# Designing a minibinder for the sugar 3,4-ketoisomerase QdtA cupin domain-containing protein

Target sequence: MIEGVNLVNLKQIPDDRGKIMHMLRCDEDHFEKFGEIYFSVVYPEVIKGWHLHKKMVLNYAVPVGMIKLVLYDERDGSSTKGKLMELFIGENNYCLVQF

Starting binder sequence: GDDDDEEDEVLMPANPSEADLRASIALVRRLRRKLGLKPSPGPGPLFLEYNPDRRPSVVVQFLQGLDEDEEVLEFEVDPKTRKLRLKRR

The predicted pose of the binder on its target:
Amino acid sequence: MIEGVNLVNLKQIPDDRGKIMHMLRCDEDHFEKFGEIYFSVVYPEVIKGWHLHKKMVLNYAVPVGMIKLVLYDERDGSSTKGKLMELFIGENNYCLVQF
Amino acid sequence: GDDDDEEDEVLMPANPSEADLRASIALVRRLRRKLGLKPSPGPGPLFLEYNPDRRPSVVVQFLQGLDEDEEVLEFEVDPKTRKLRLKRR
């Protein structure tokens, strides 16, 4: 896939009252340090982007609903330069996307 | 060019195809060049989020680190015209 992108399957633990959805623990190999956490609400049919972060590694999880996350590698020197990835993530494909 | 090109256009339909996405990327890169902006040296890819569902979606974004530098360019899709344009500040 795109170089440097990591996908981690996440647990959902349902019961008759609701569910617990795991995201990130500080003792996991893909955790480095806490910076910030945001909750972004994306309304139906909305597109947010294109975005680029200069230095920060992002971790995305979608515990409510779903999104299509689109990634494009424009980096010179990347082995996957020019690759476009489309990921459907959410309640029915619950994973952490690190990029 | 002698065009005023304030209306460089890519339309981003609901549920954009790969072709729509690649055309929008080409526009982003072209506009970045026109503004004299260097390609970002960032660790990761360009990214875009689309909600194809009929419900609101909640994205939890966990950032590993604090970076005082903001994105140099952010683009948005006008919900009425579906045009991709540079986000005004």

All structures and binding outcomes here are computed predictions, not experimental measurements.

## Trial 1: Leu48 to Pro, Val60 to Arg

Q: Do these binder changes improve or worsen predicted binding relative to the reference, the best design so far?

A: They worsen it greatly, so the starting design remains the reference. Binder Leu48 and Val60 each pair backbones with a target strand and pack against nonpolar side chains. The variant has no reliable pose. Proline lacks a backbone NH and arginine brings charge into a greasy patch, so either could be responsible.

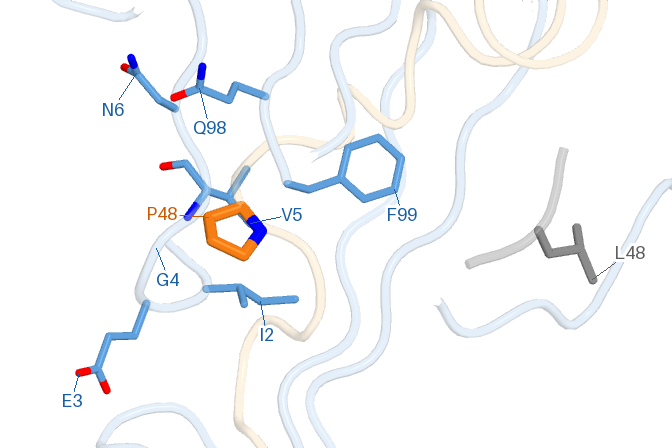
Leu48 to Pro, overlaid on the earlier pose near target Val5, Gln98 and Phe99, with the old side chain gray, the new orange and the target blue. The close-ups each come from a single predicted structure, whose polar contacts are dashed; the text follows the consensus of the predictions, so the two can differ.

## Trial 2: Arg32 to Gly, Leu46 to Ile, Val60 to Leu

Q: Suppose these changes are introduced. What happens to predicted binding?

A: Probably little, and the reference stays. Gly32 gives up a salt bridge to target Glu74. Ile46 keeps leucine's contacts, and Leu60 still meets target Met23, Ile37 and Phe39, suggesting that both sites accept similar nonpolar side chains.

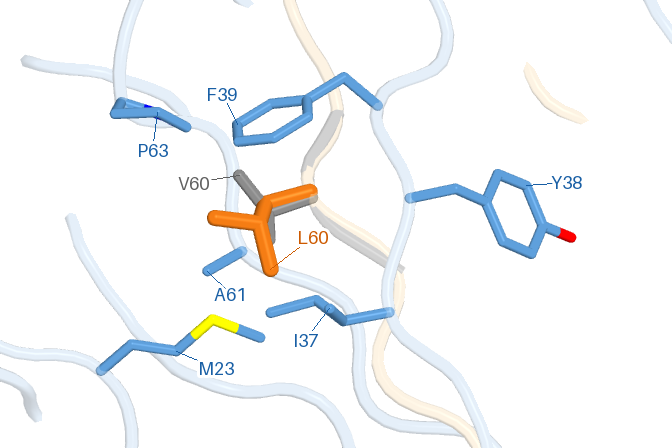
Val60 to Leu, with target Met23, Ile37 and Phe39.

## Trial 3: Val28 to Met, Glu49 to Thr

Q: Is this pair predicted to be beneficial, detrimental or neutral?

A: Neutral, so neither is kept. Met28 rests on target Trp50 as valine does. Thr49 loses the hydrogen bond to target Tyr60 but preserves backbone pairing with target Lys48, which may matter more.

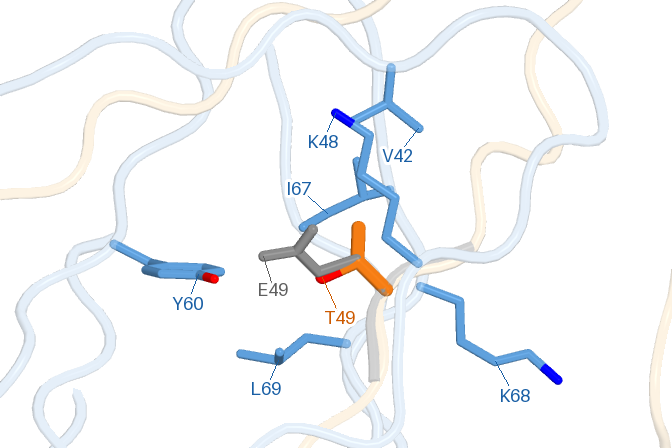
Glu49 to Thr, with target Lys48, Tyr60 and Ile67.

## Trial 4: Pro52 to Ala, Glu71 to Tyr, Phe75 to Ile

Q: What is the predicted effect on binding?

A: Neutral. Ala52 trades packing on target Ile67 for Phe88 and gains a backbone bond to target Met66. Tyr71 only grazes the target, while Ile75 retains the backbone bond to target Trp50. The reference stands.

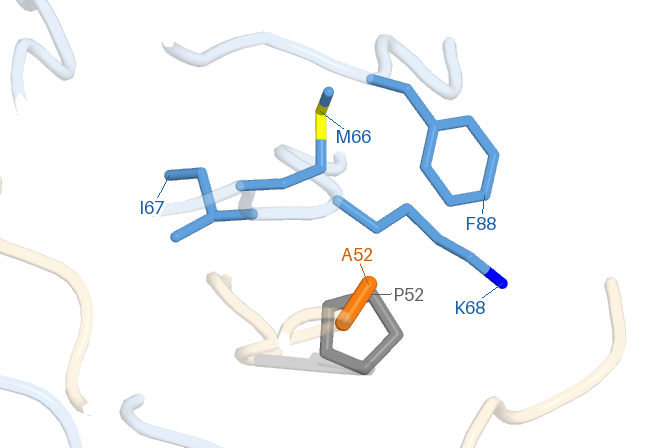
Pro52 to Ala, with target Met66, Ile67 and Phe88.

## Trial 5: Pro41 to Asp, Arg55 to Met

Q: Does this pair improve or worsen predicted binding?

A: Neither, and it is set aside. Binder position 41 has little target contact either way. Met55 forfeits a salt bridge to target Glu91, which is either dispensable or offset by a new one between binder Asp67 and target Lys55.

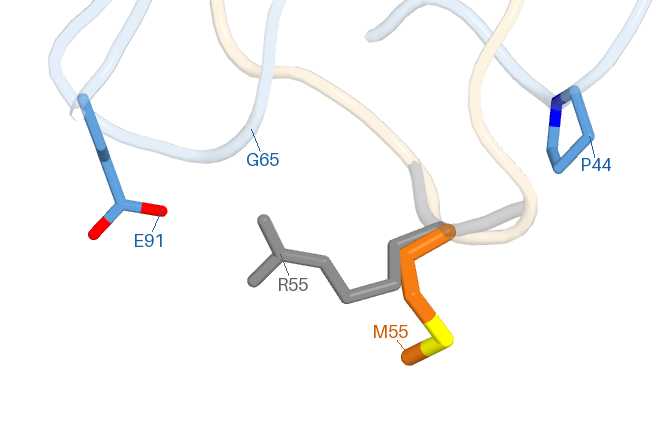
Arg55 to Met, with target Pro44 and Glu91.

## Trial 6: Leu46 to Trp, Asn51 to His

Q: Suppose the binder takes both changes. How is binding expected to respond?

A: It probably weakens, so both are dropped. Trp46 keeps most of leucine's contacts and hydrogen-bonds to target Glu74. His51 loses asparagine's hydrogen bonds to the backbone of target Val42 and Tyr43. The larger ring may suit that turn poorly, though its effect is not isolated.

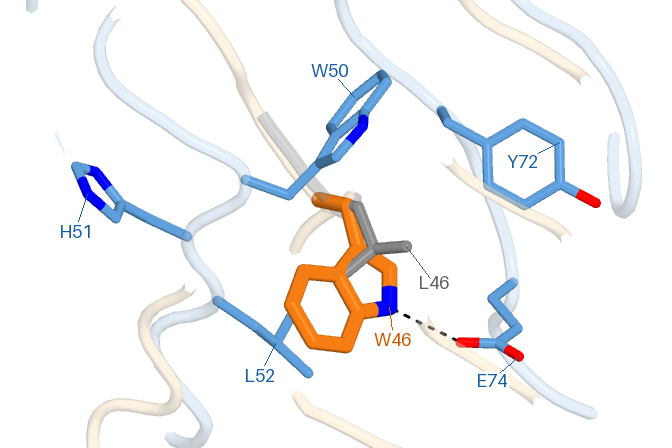
Leu46 to Trp, with target Trp50, Leu52, Tyr72 and Glu74.

## Trial 7: Ser24 to Ala, Leu31 to Gln

Q: Which label fits the prediction: beneficial, detrimental or neutral?

A: Detrimental, and the reference holds. Ala24, in the binder's helix, lacks the hydroxyl that bonds to target Trp50. Position 31 makes no lasting target contact in either form. The lost bond is a plausible cause, but glutamine could also unsettle the binder's fold.

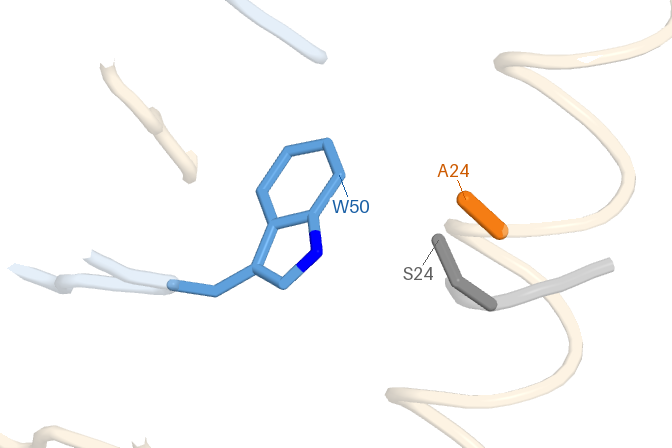
Ser24 to Ala, with target Trp50.

## Trial 8: Ile25 to Trp, Val72 to Tyr

Q: What is this pair's predicted effect?

A: Neutral, so neither is adopted. Trp25 extends the helix's packing from target Trp50 and Tyr72 to Leu52 and Glu74, but binder Val28 and Arg32 lose contacts, perhaps cancelling any gain. Binder Tyr72 only brushes target Lys54.

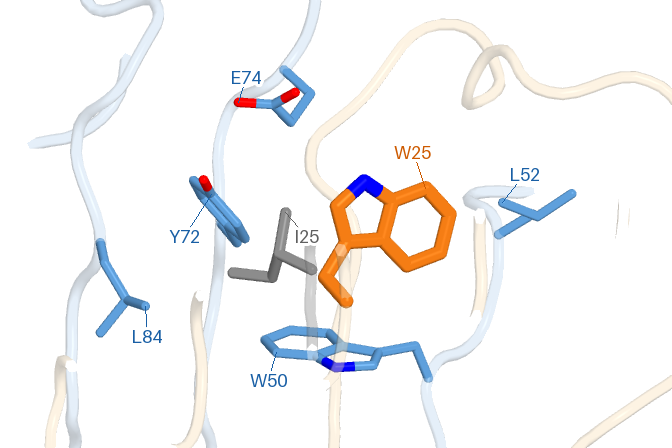
Ile25 to Trp, with target Trp50, Leu52, Tyr72 and Glu74.

## Trial 9: Glu49 to Gln, Val58 to Ile

Q: Can you tell whether these changes improve or worsen predicted binding?

A: They look neutral and are not retained. Gln49, like threonine earlier, loses the bond to target Tyr60 without evident cost. Ile58 adds contact with target Phe39, and both residues preserve their strand pairing.

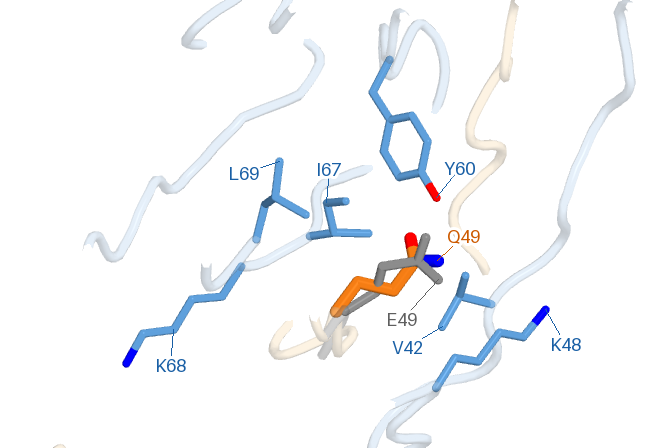
Glu49 to Gln, with target Lys48, Tyr60 and Ile67.

## Trial 10: Val59 to Ile, Leu63 to Ala, Gly65 to Asp

Q: Suppose all three are introduced. What happens to predicted binding?

A: Probably little; the reference stays. Ile59 exchanges target Val62 for Ser40 and Val42. Ala63 sheds leucine's packing but keeps its backbone bonds, while Asp65 forms a salt bridge with target Lys33. Gains and losses may balance.

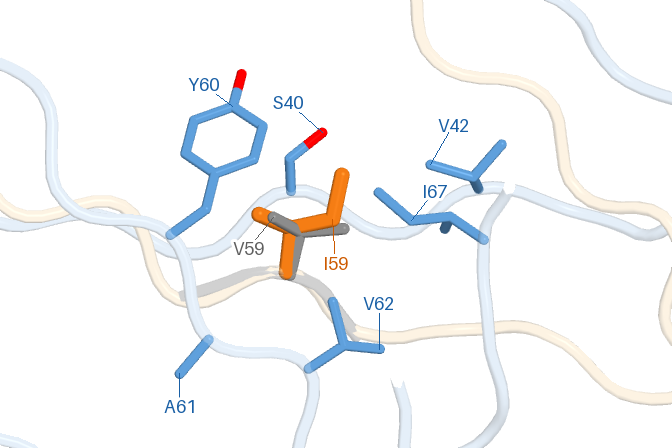
Val59 to Ile, with target Ser40, Val42, Tyr60 and Ile67.

## Trial 11: Gly44 to Ser, Leu46 to Asp, Leu63 to Arg

Q: Is this set predicted to be beneficial, detrimental or neutral?

A: Beneficial, and all three enter the reference. Where glycine makes only glancing contact, Ser44 hydrogen-bonds to the backbone of target Met56 and Phe99. Asp46 packs less than leucine but stays paired with target Tyr72.

Arg63 preserves leucine's packing on target Glu36, Tyr38, Met56 and Leu58, and adds a salt bridge to Glu36 and a hydrogen bond to Tyr38. A long stem with a charged tip seems to suit this mixed surface, although no change can be credited alone.

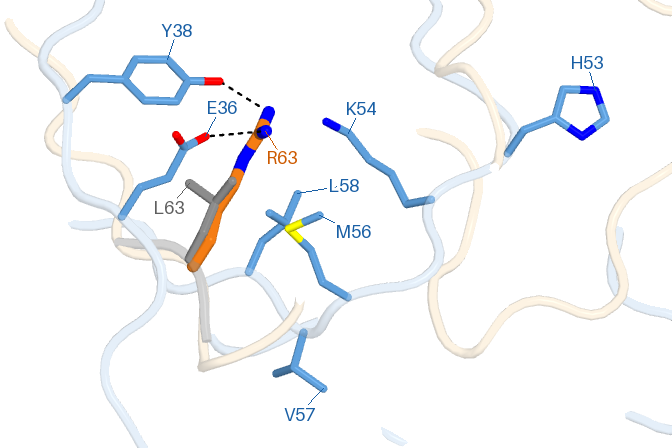
Leu63 to Arg, with target Glu36, Tyr38, Met56 and Leu58.

## Trial 12: Asp46 to Val, Phe62 to Ala, Leu73 to Phe

Q: How do these changes affect predicted binding?

A: Negatively, so they are discarded. Val46 regains packing on target Tyr72 and Glu74. Ala62, however, loses the ring that sits among target Leu24, Phe31, Phe34 and Ile37, and Phe73 loses its backbone bond to target Leu52. The vacated hydrophobic pocket is a likely contributor.

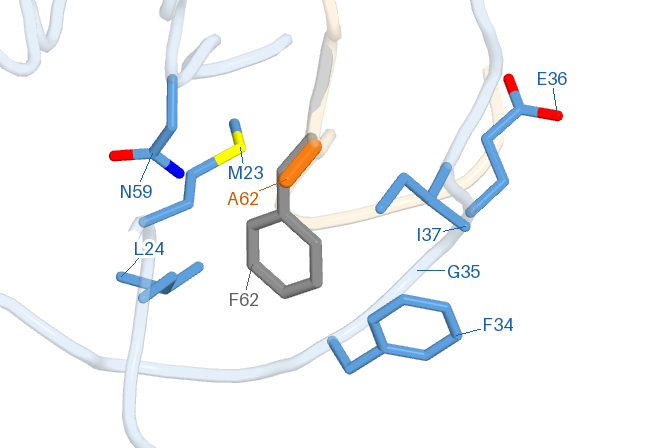
Phe62 to Ala, with target Leu24, Phe34, Ile37 and Asn59.

## Trial 13: Arg32 to His, Pro45 to Glu

Q: Does predicted binding improve or worsen with this pair?

A: It worsens, leaving the reference in place. His32 loses the salt bridge to target Glu74. Glu45 leaves proline's nonpolar partners, target Ile2, Leu71 and Phe99, for His53 and Arg75. Since trial 2 tolerates losing that bridge, the proline change is the stronger suspect.

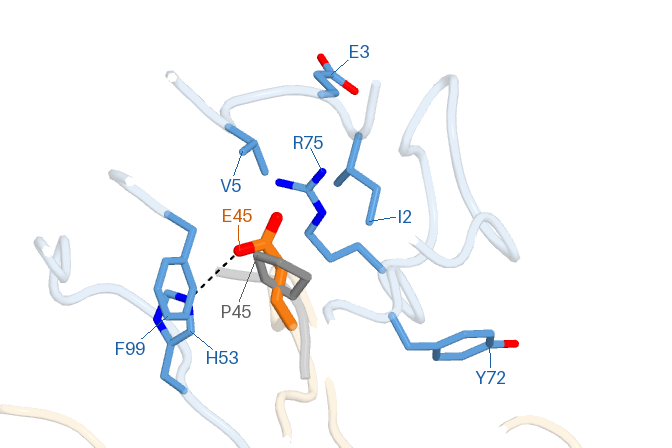
Pro45 to Glu, with target Ile2, His53, Arg75 and Phe99.

## Trial 14: Leu37 to Trp, Phe47 to Arg

Q: Suppose both are introduced. What is expected of binding?

A: It likely improves, and both join the reference. Loop residue Leu37 has no lasting target contact, whereas Trp37 lies against target Leu52, His53 and Lys54. Arg47 keeps phenylalanine's packing on target His51, Leu58 and Phe99, drops Leu69, and hydrogen-bonds to Tyr60 instead of packing on it. The added surface, the polar bond or both may account for the gain.

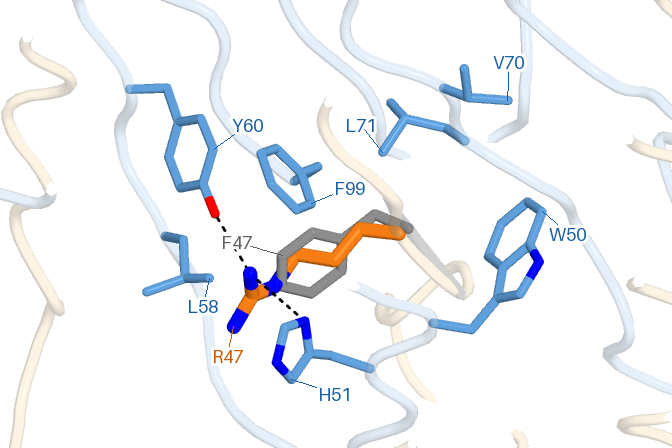
Phe47 to Arg, with target His51, Leu58, Tyr60 and Phe99.

## Trial 15: Ile25 to Lys, Pro39 to Phe, Val59 to Ile

Q: Would you label the predicted result beneficial, detrimental or neutral?

A: Detrimental, so none is kept. Lys25 gains a salt bridge to target Glu74, but binder Arg32 loses its own, and Phe39 gives up proline's packing there. Ile59 makes the same contacts as in neutral trial 10, pointing tentatively to the other two changes.

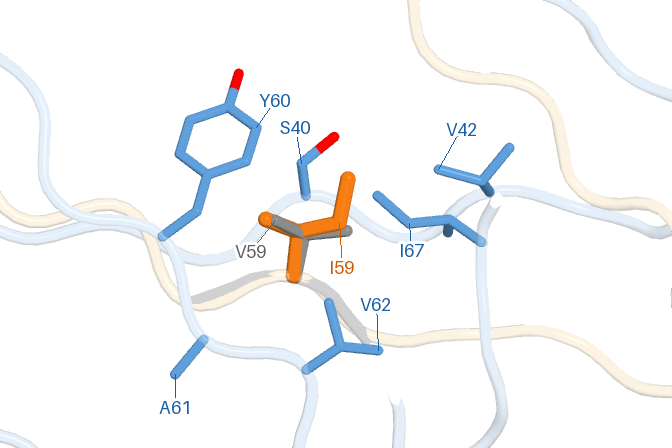
Val59 to Ile, with target Ser40, Val42, Tyr60 and Ile67.

## Trial 16: Pro43 to Tyr, Leu48 to Phe, Val59 to Leu

Q: What is the predicted effect on binding?

A: Negative, and the reference is unchanged. Tyr43 moves from target Val57 to Lys54 and Lys55. Phe48 keeps all of leucine's partners, while Leu59 loses target Val62 and Ile67. Poorer fit along the strands is possible, but the contacts identify no single cause.

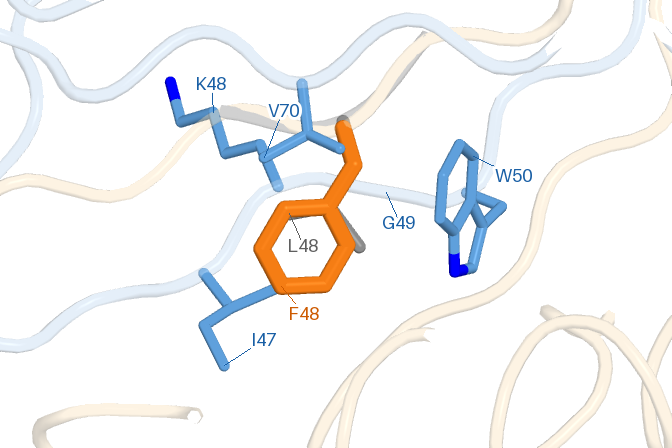
Leu48 to Phe, with target Ile47, Trp50 and Val70.

## Trial 17: Arg47 to Tyr, Pro52 to Ala, Leu73 to Gln

Q: Do these changes improve or worsen predicted binding?

A: They worsen it and are dropped. Tyr47 hydrogen-bonds to target His53 in place of Tyr60, and Gln73 loses leucine's packing on target Leu52. Ala52 behaves much as in neutral trial 4, so the other two seem likelier causes.

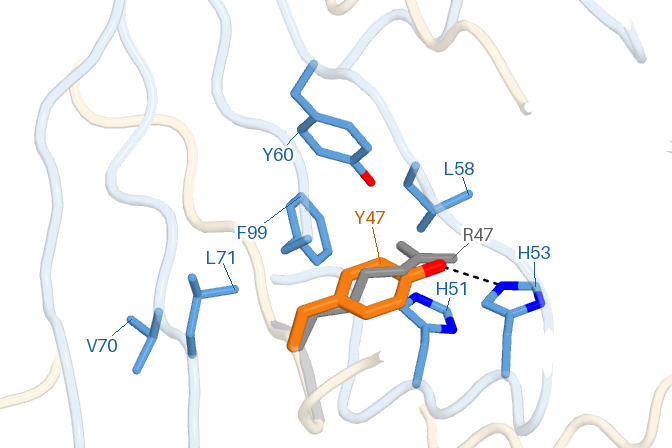
Arg47 to Tyr, with target His51, His53 and Tyr60.

## Trial 18: Gly42 to Ser, Leu48 to Ala, Glu49 to Ile

Q: Suppose the binder carries these three. What happens to predicted binding?

A: It probably weakens, so the reference stays. Ser42 loses a backbone bond to target Arg75. Ala48 no longer packs on target Ile47, Gly49 or Val70, possibly leaving a gap. Ile49 loses the bond to target Tyr60, a loss tolerated earlier.

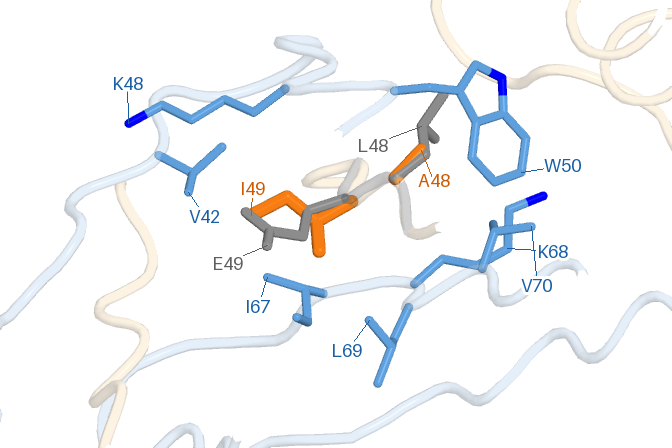
Glu49 to Ile and Leu48 to Ala, with target Lys48, Trp50, Ile67 and Val70.

## Trial 19: Asn51 to Ala, Phe75 to Met, Glu76 to Asp

Q: Is the predicted outcome beneficial, detrimental or neutral?

A: Strongly detrimental, and none is retained. Ala51 loses the hydrogen bond to target Val42 and backbone pairing with target Glu45 and Val46. Met75 loses packing on target Leu52, and position 76 remains peripheral. Together with trial 6, this suggests that asparagine anchors the end of the binder strand.

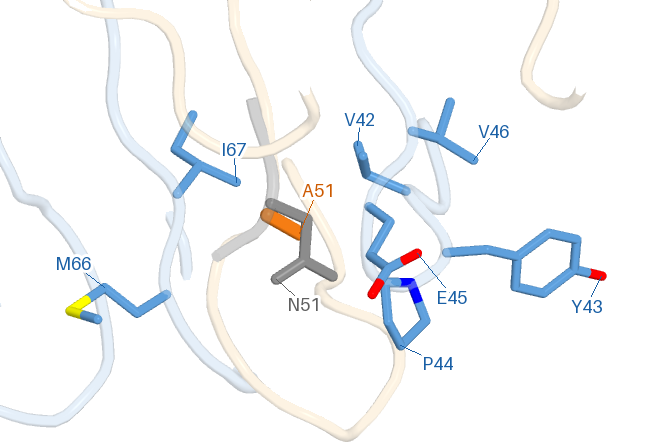
Asn51 to Ala, with target Val42, Glu45 and Val46.

## The best design and what the target wants

The best design comes from trial 14 and is predicted to bind far better than the start, in a confidently modelled pose. It carries Leu37 to Trp, Gly44 to Ser, Leu46 to Asp, Phe47 to Arg and Leu63 to Arg.

Final sequence: GDDDDEEDEVLMPANPSEADLRASIALVRRLRRKLGWKPSPGPSPDRLEYNPDRRPSVVVQFRQGLDEDEEVLEFEVDPKTRKLRLKRR

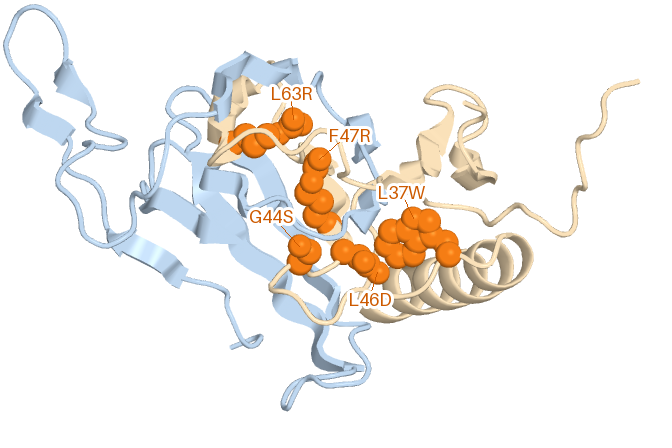
The final complex, with the target pale blue, the binder pale orange and side chains that differ from the start as orange spheres.

The predictions favor a binder whose strands, at positions 46 to 51 and 57 to 64, pair with the target's own, while a helix covers target Trp50. Because every trial combines changes, individual preferences are inferences.

The nonpolar sites appear to want binder Pro45, leucine at 48 and 73, valine or leucine at 60, and an aromatic ring at 62. Favored polar contacts come from binder Ser24 to target Trp50, and from binder Ser44 and Asn51 to the target backbone. Arginine at 47 and 63 combines packing with bonds to target Tyr60 and Glu36 respectively, and tryptophan at 37 adds loop contact. Binder positions 46 and 49 seem more forgiving.

The predictions argue against proline within a pairing strand, charge at binder positions 45 or 60, shrinking Leu48 or Phe62, and replacing Asn51.